Student: The target is a putative dioxygenase ferredoxin subunit from Gammaproteobacteria, and the binder is a nanobody, numbered sequentially rather than by an antibody scheme.

Target: MTSSDWTAVARVGEIPDQQCLRCDIDDEPIAVYNLRGEYFAIEDRCSHDDGELADGWVENGCAVCPRHGARFDIRTGRVTAPPAYEDIHSFPLRVVGDVIEVYDDRD

Starting nanobody: QVQLQESGGGLVQAGGSLRLSCTTSGFTKSYGALSWFRQAPGEEREFVGAIRLRDGSTDYADSVKGRFTISRDNAKNTFYLQMNSLKTEDTAVYYCAKSRNSRRVRDEEFVSYWGQGTQVTVSS

How does the starting design sit?

Tutor: Nothing here is measured in a lab: the structures are computed, and each effect is judged from the predicted interface. The nanobody's CDR3 lies along the target's T7 to R11 strand and reaches E14, L21, D24 and D27. CDR1 rests against target R22 to D24 and P29, extending to D44 and E52, while CDR2 meets R22, E52 and D55. Each mutant is compared with the parent, the best design so far.

Student: What does R103G do in CDR3?

Tutor: R103 hydrogen bonds to the backbone of target E14 and leans on L21. Predicted binding is weaker with glycine, and no reliable pose emerges. Removing the side chain probably gives up the L21 contact and loosens the loop.

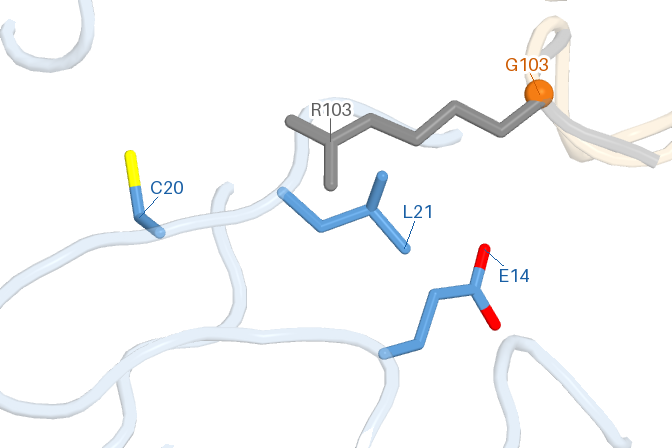
R103G overlaid on the parent's pose, with the old side chain gray, the new residue orange and target E14, C20 and L21 blue. Here and below, any dashes link polar atoms that lie close in one sampled model; the description keeps to bonds found in a majority of the models.

Student: And N101S, nearby?

Tutor: N101 hydrogen bonds to target E14 and the backbone of V9. This mutant is predicted to bind more weakly. Its placement is uncertain, but serine may be too short to bridge those partners.

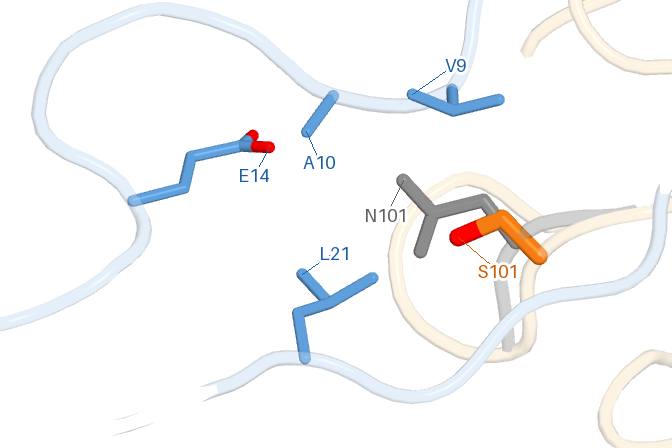
N101S beside target V9, A10, E14 and L21.

Student: What about F110R?

Tutor: F110 in CDR3 covers the target strand from A8 to R11. Arginine weakens predicted binding and leaves no dependable pose. It likely sacrifices a broad nonpolar contact while bringing positive charge near target R11.

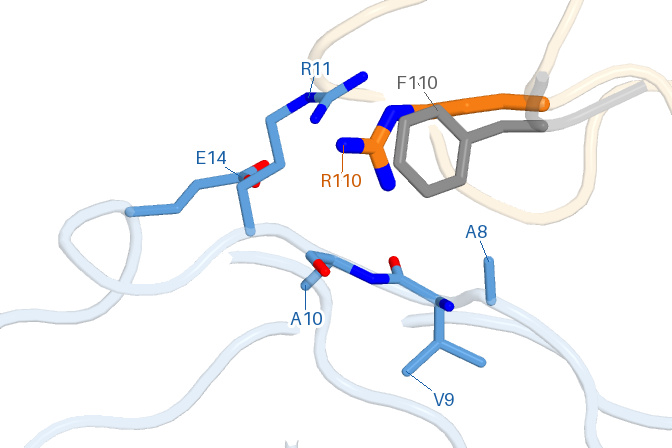
F110R overlaid on the parent's pose, along target A8 to R11.

Student: Suppose two positions change, as in R54K+R100Q?

Tutor: R54 in CDR2 lies against target R22 and forms salt bridges with E52 and D55. R100 in CDR3 touches target T7 and D24, hydrogen bonds to the A8 backbone and pairs backbone to backbone with D24. Together the substitutions give weaker predicted binding, with no trustworthy pose. This mutant alone cannot show which is responsible.

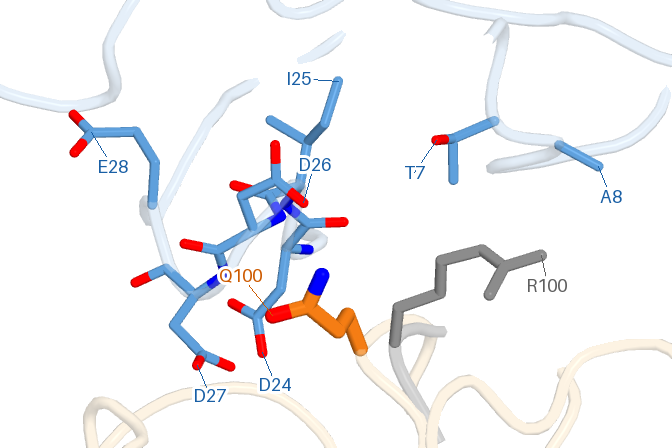
R100Q overlaid on the parent's pose, near target T7, A8 and D24 to E28.

Student: How does R100I fare alone?

Tutor: It replaces the same arginine spanning target T7, A8 and D24, and predicted binding is weaker. The pose is unresolved, but isoleucine's side chain cannot hydrogen bond to the A8 backbone, a plausible cost.

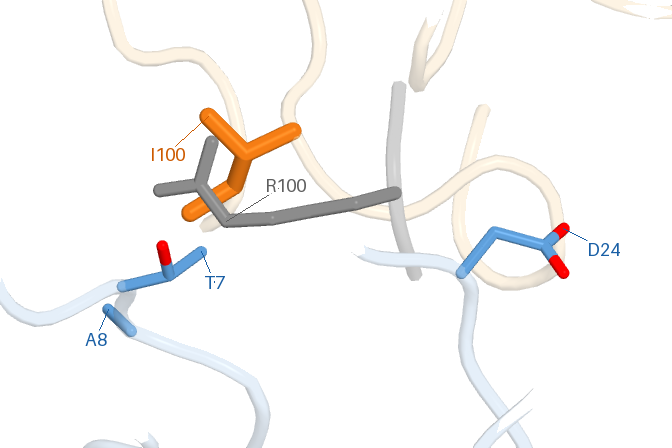
R100I with target T7, A8 and D24.

Student: What happens with N101V+E109L?

Tutor: N101 has its hydrogen bonds to target V9 and E14, while E109, also in CDR3, touches A8 and forms a salt bridge with R11. Predicted binding is stronger, so this becomes the parent. V101 now rests on target C23, and L109 on A8 and V99. Nonpolar side chains seem to suit these hydrophobic strand residues, although neither substitution can be credited separately.

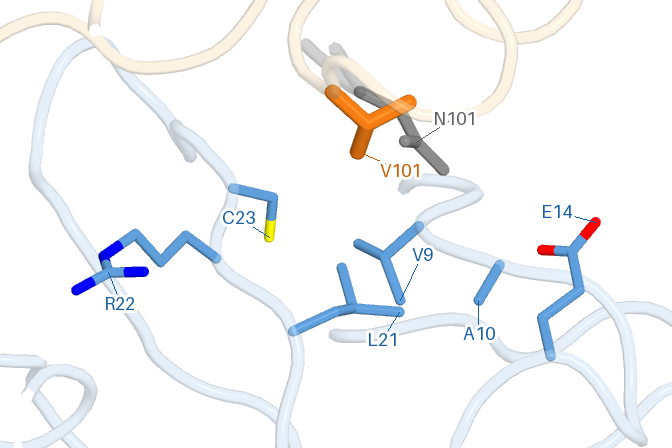
N101V among target V9, E14, L21 and C23.

Student: And R54K by itself?

Tutor: R54 bridges to target E52 and D55 beside R22. With lysine, predicted binding is about the same, and the parent stays. K54 keeps only the E52 bridge, and binder Y31 stops packing against target D44. One salt bridge may suffice here, which suggests that R100Q was the costly half of the earlier pair.

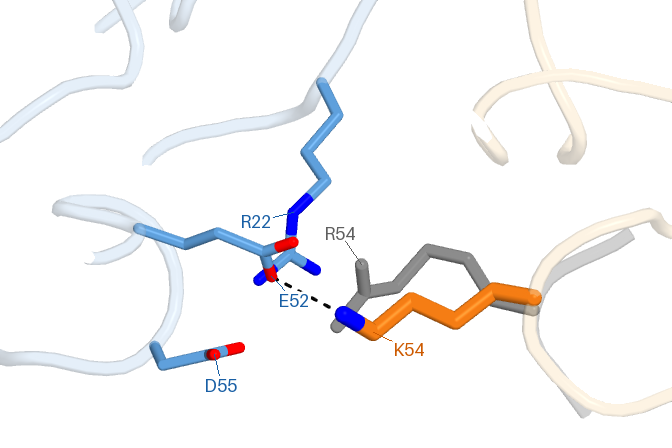
R54K facing target R22, E52 and D55.

Student: What does the same exchange do in R100K?

Tutor: R100 still contacts target T7, D24 and the A8 backbone. Predicted binding is far weaker, and the mutant cannot be placed with confidence. Positive charge alone seems insufficient; arginine's reach and flat, hydrogen-bonding tip probably matter.

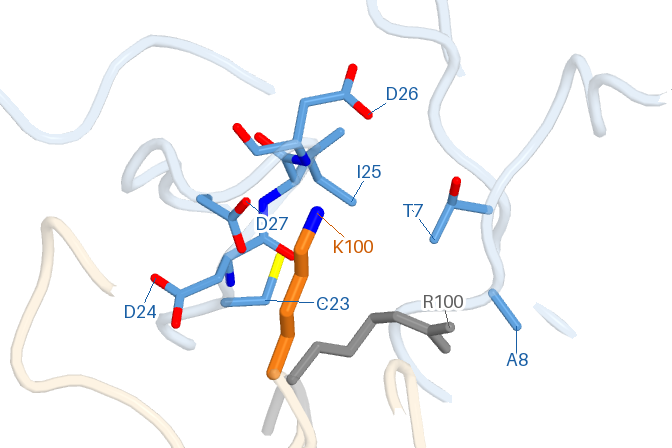
R100K overlaid on the parent's pose, near target T7, A8 and C23 to D27.

Student: Over in CDR1, what about K29S?

Tutor: The binder's K29 touches only the target's P29. Serine makes predicted binding far stronger and is carried forward. S29 sits against target D24, hydrogen bonds to it and makes a backbone hydrogen bond with D27. Binder T28 also gains a hydrogen bond to D27, and V101 reaches target L21. The smaller residue may let CDR1 settle against this acidic stretch.

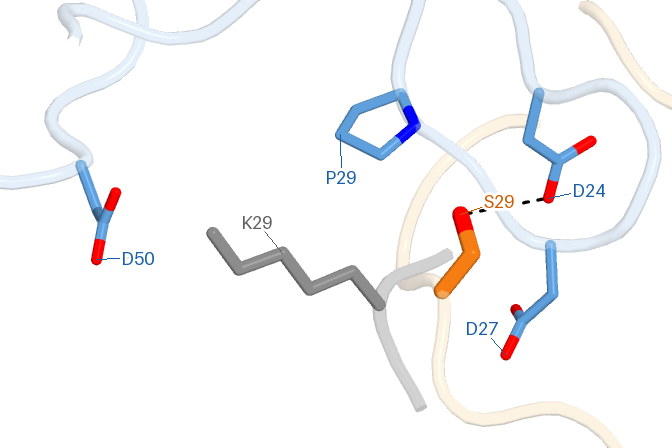
K29S with target D24, D27 and P29.

Student: How about K98Y?

Tutor: In this parent, K98 in CDR3 forms a salt bridge with target D24. Tyrosine leaves predicted binding much weaker, without a credible pose. Lost charge pairing and added bulk could both contribute.

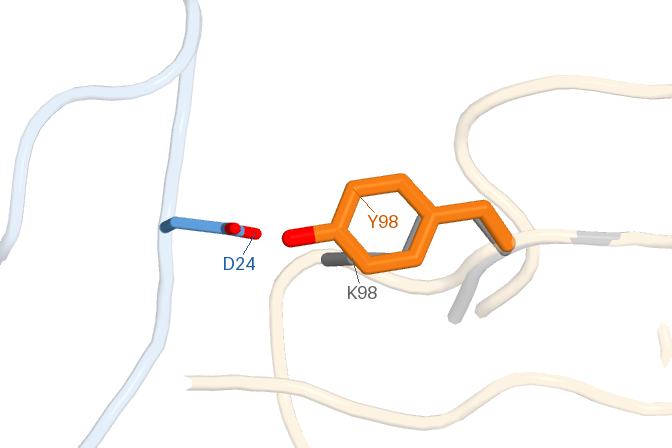
K98Y overlaid on the parent's pose, beside target D24.

Student: What follows from R100N?

Tutor: Here R100 touches target T7 and bonds to the backbones of A8 and D24. The prediction is far weaker binding. N100 keeps T7 and the D24 backbone pairing but loses the A8 bond. Elsewhere, binder S29 loses its hydrogen bond to target D24, Y31 its packing against E52, and V101 its contact with L21. Asparagine is probably too short to anchor the loop as arginine does.

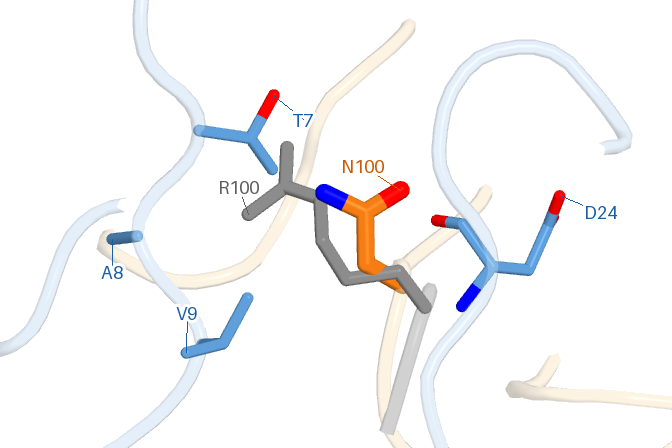
R100N near target T7, A8, V9 and D24.

Student: And R104N?

Tutor: R104 in CDR3 forms a salt bridge with target E14 but also lies against the positive R11. Asparagine strengthens predicted binding, giving a new parent. N104 hydrogen bonds to E14, while binder R103 picks up contact with target L21 and a bond to the C20 backbone. Relief from repulsion by R11 plausibly outweighs the lost bridge.

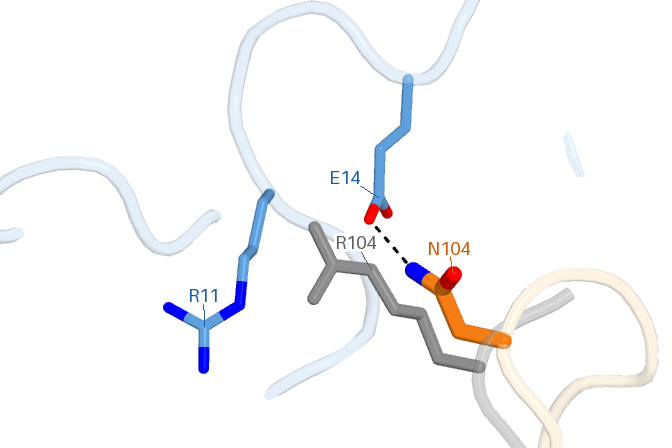
R104N beside target R11 and E14.

Student: What does S29V+R103I do?

Tutor: S29 bonds to target D24 and D27; R103 bonds to the backbones of target E14 and C20 and touches L21. The pair is predicted to bind more strongly, and both substitutions are kept. V29 retains the backbone bond with D27 and nestles against target D24, D27, E28 and P29. I103 lies on target E14 and L21, while binder Y31 loses contact with D24. Nonpolar packing may repay the lost hydrogen bonds, but each position's share is unknown.

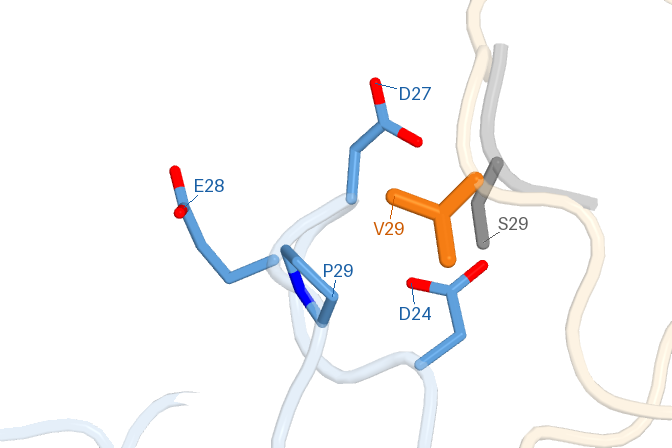
S29V against target D24, D27, E28 and P29.

Student: Then what about V29R?

Tutor: V29 has those contacts along target D24 to P29. Predicted binding is essentially unchanged, so the parent keeps valine. R29 touches only target P29, binder T28 loses its bonds to D27, and R54 loses its D55 bridge, while Y31 gains target D24 and I103 gains A10. The contacts don't readily explain the tie. It does caution against blaming the earlier lysine's showing simply on size or charge.

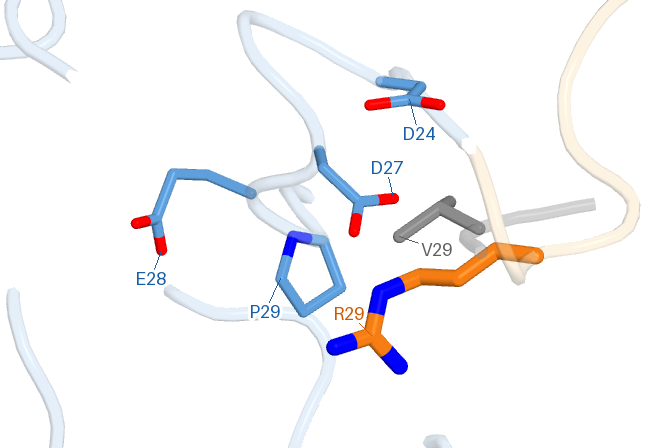
V29R with target D24, D27, E28 and P29.

Student: How does R54Y+F110L compare?

Tutor: R54 pairs with target E52 and D55, and F110 spans target A8 to R11. Predicted binding comes out weaker. Y54 hydrogen bonds to R22 and E52 but makes no salt bridges, and L110 reaches only A8 and V9. The missing charge, the reduced strand coverage or both could be responsible.

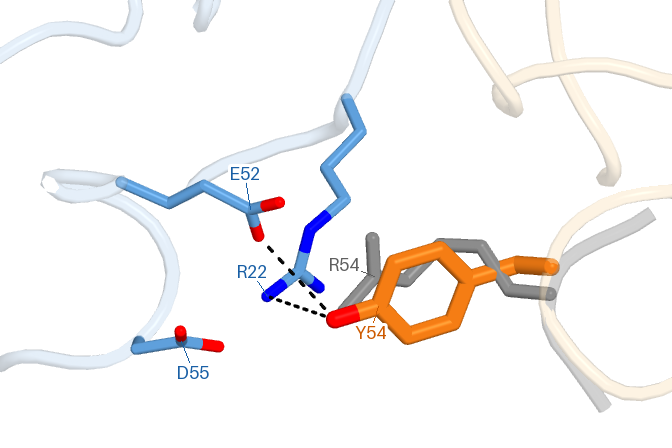
R54Y near target R22, E52 and D55.

Student: And Y31R?

Tutor: Y31 in CDR1 fits among target R22, C23, P29, D44 and E52, hydrogen bonding to D44. With arginine, predicted binding is far weaker. That is despite salt bridges to D44 and E52 and a hydrogen bond to the backbone of target I30. Its charge sits close to target R22, and the site probably prefers a neutral aromatic ring.

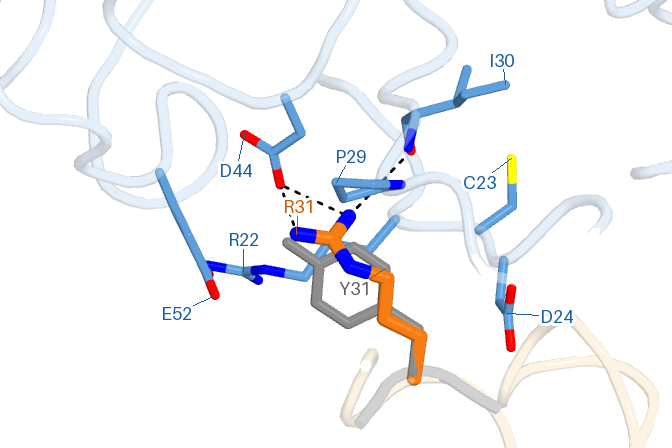
Y31R among target R22, C23, P29, I30, D44 and E52.

Student: Which design is best overall?

Tutor: The one carrying K29V+N101V+R103I+R104N+E109L, whose predicted binding is far stronger than the start's, with a confidently modelled interface.

Its sequence: QVQLQESGGGLVQAGGSLRLSCTTSGFTVSYGALSWFRQAPGEEREFVGAIRLRDGSTDYADSVKGRFTISRDNAKNTFYLQMNSLKTEDTAVYYCAKSRVSINVRDELFVSYWGQGTQVTVSS

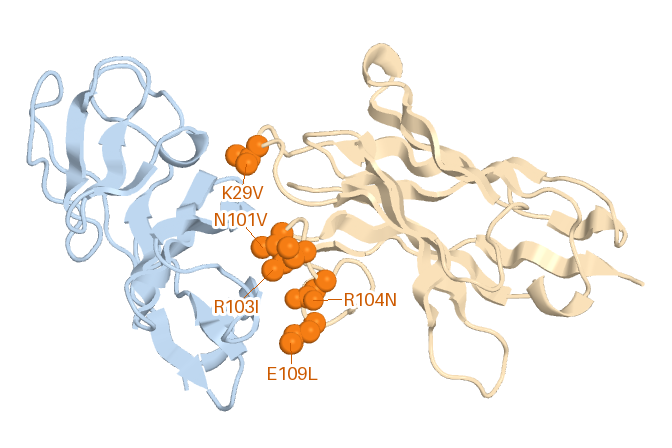
The whole final complex, with the target pale blue, the nanobody pale orange and side chains that differ from the start as orange spheres.

Student: So what does this target want from a binder?

Tutor: The predictions favor a core of binder Y31 beside target R22 and D44, K98 paired with D24, R100 linking the A8 and D24 backbones, and F110 covering A8 to R11. Binder position 54 suits a positive side chain facing target E52, whether arginine or lysine. Binder D107 also pairs with target R11, though no mutant tests it.

Around that core, they favor nonpolar side chains at binder 101, 103 and 109, against target C23, L21, A8 and V99, with the caveat that these arrive in paired substitutions. A neutral hydrogen bonder suits 104. Position 29 is more permissive: serine beats lysine, and valine and arginine perform alike in a later parent.

They argue against replacing R100 even with lysine, putting tyrosine at 98, shrinking 101 to serine or 103 to glycine, and placing arginine at 31, 104 or 110, near the target's own R22 and R11.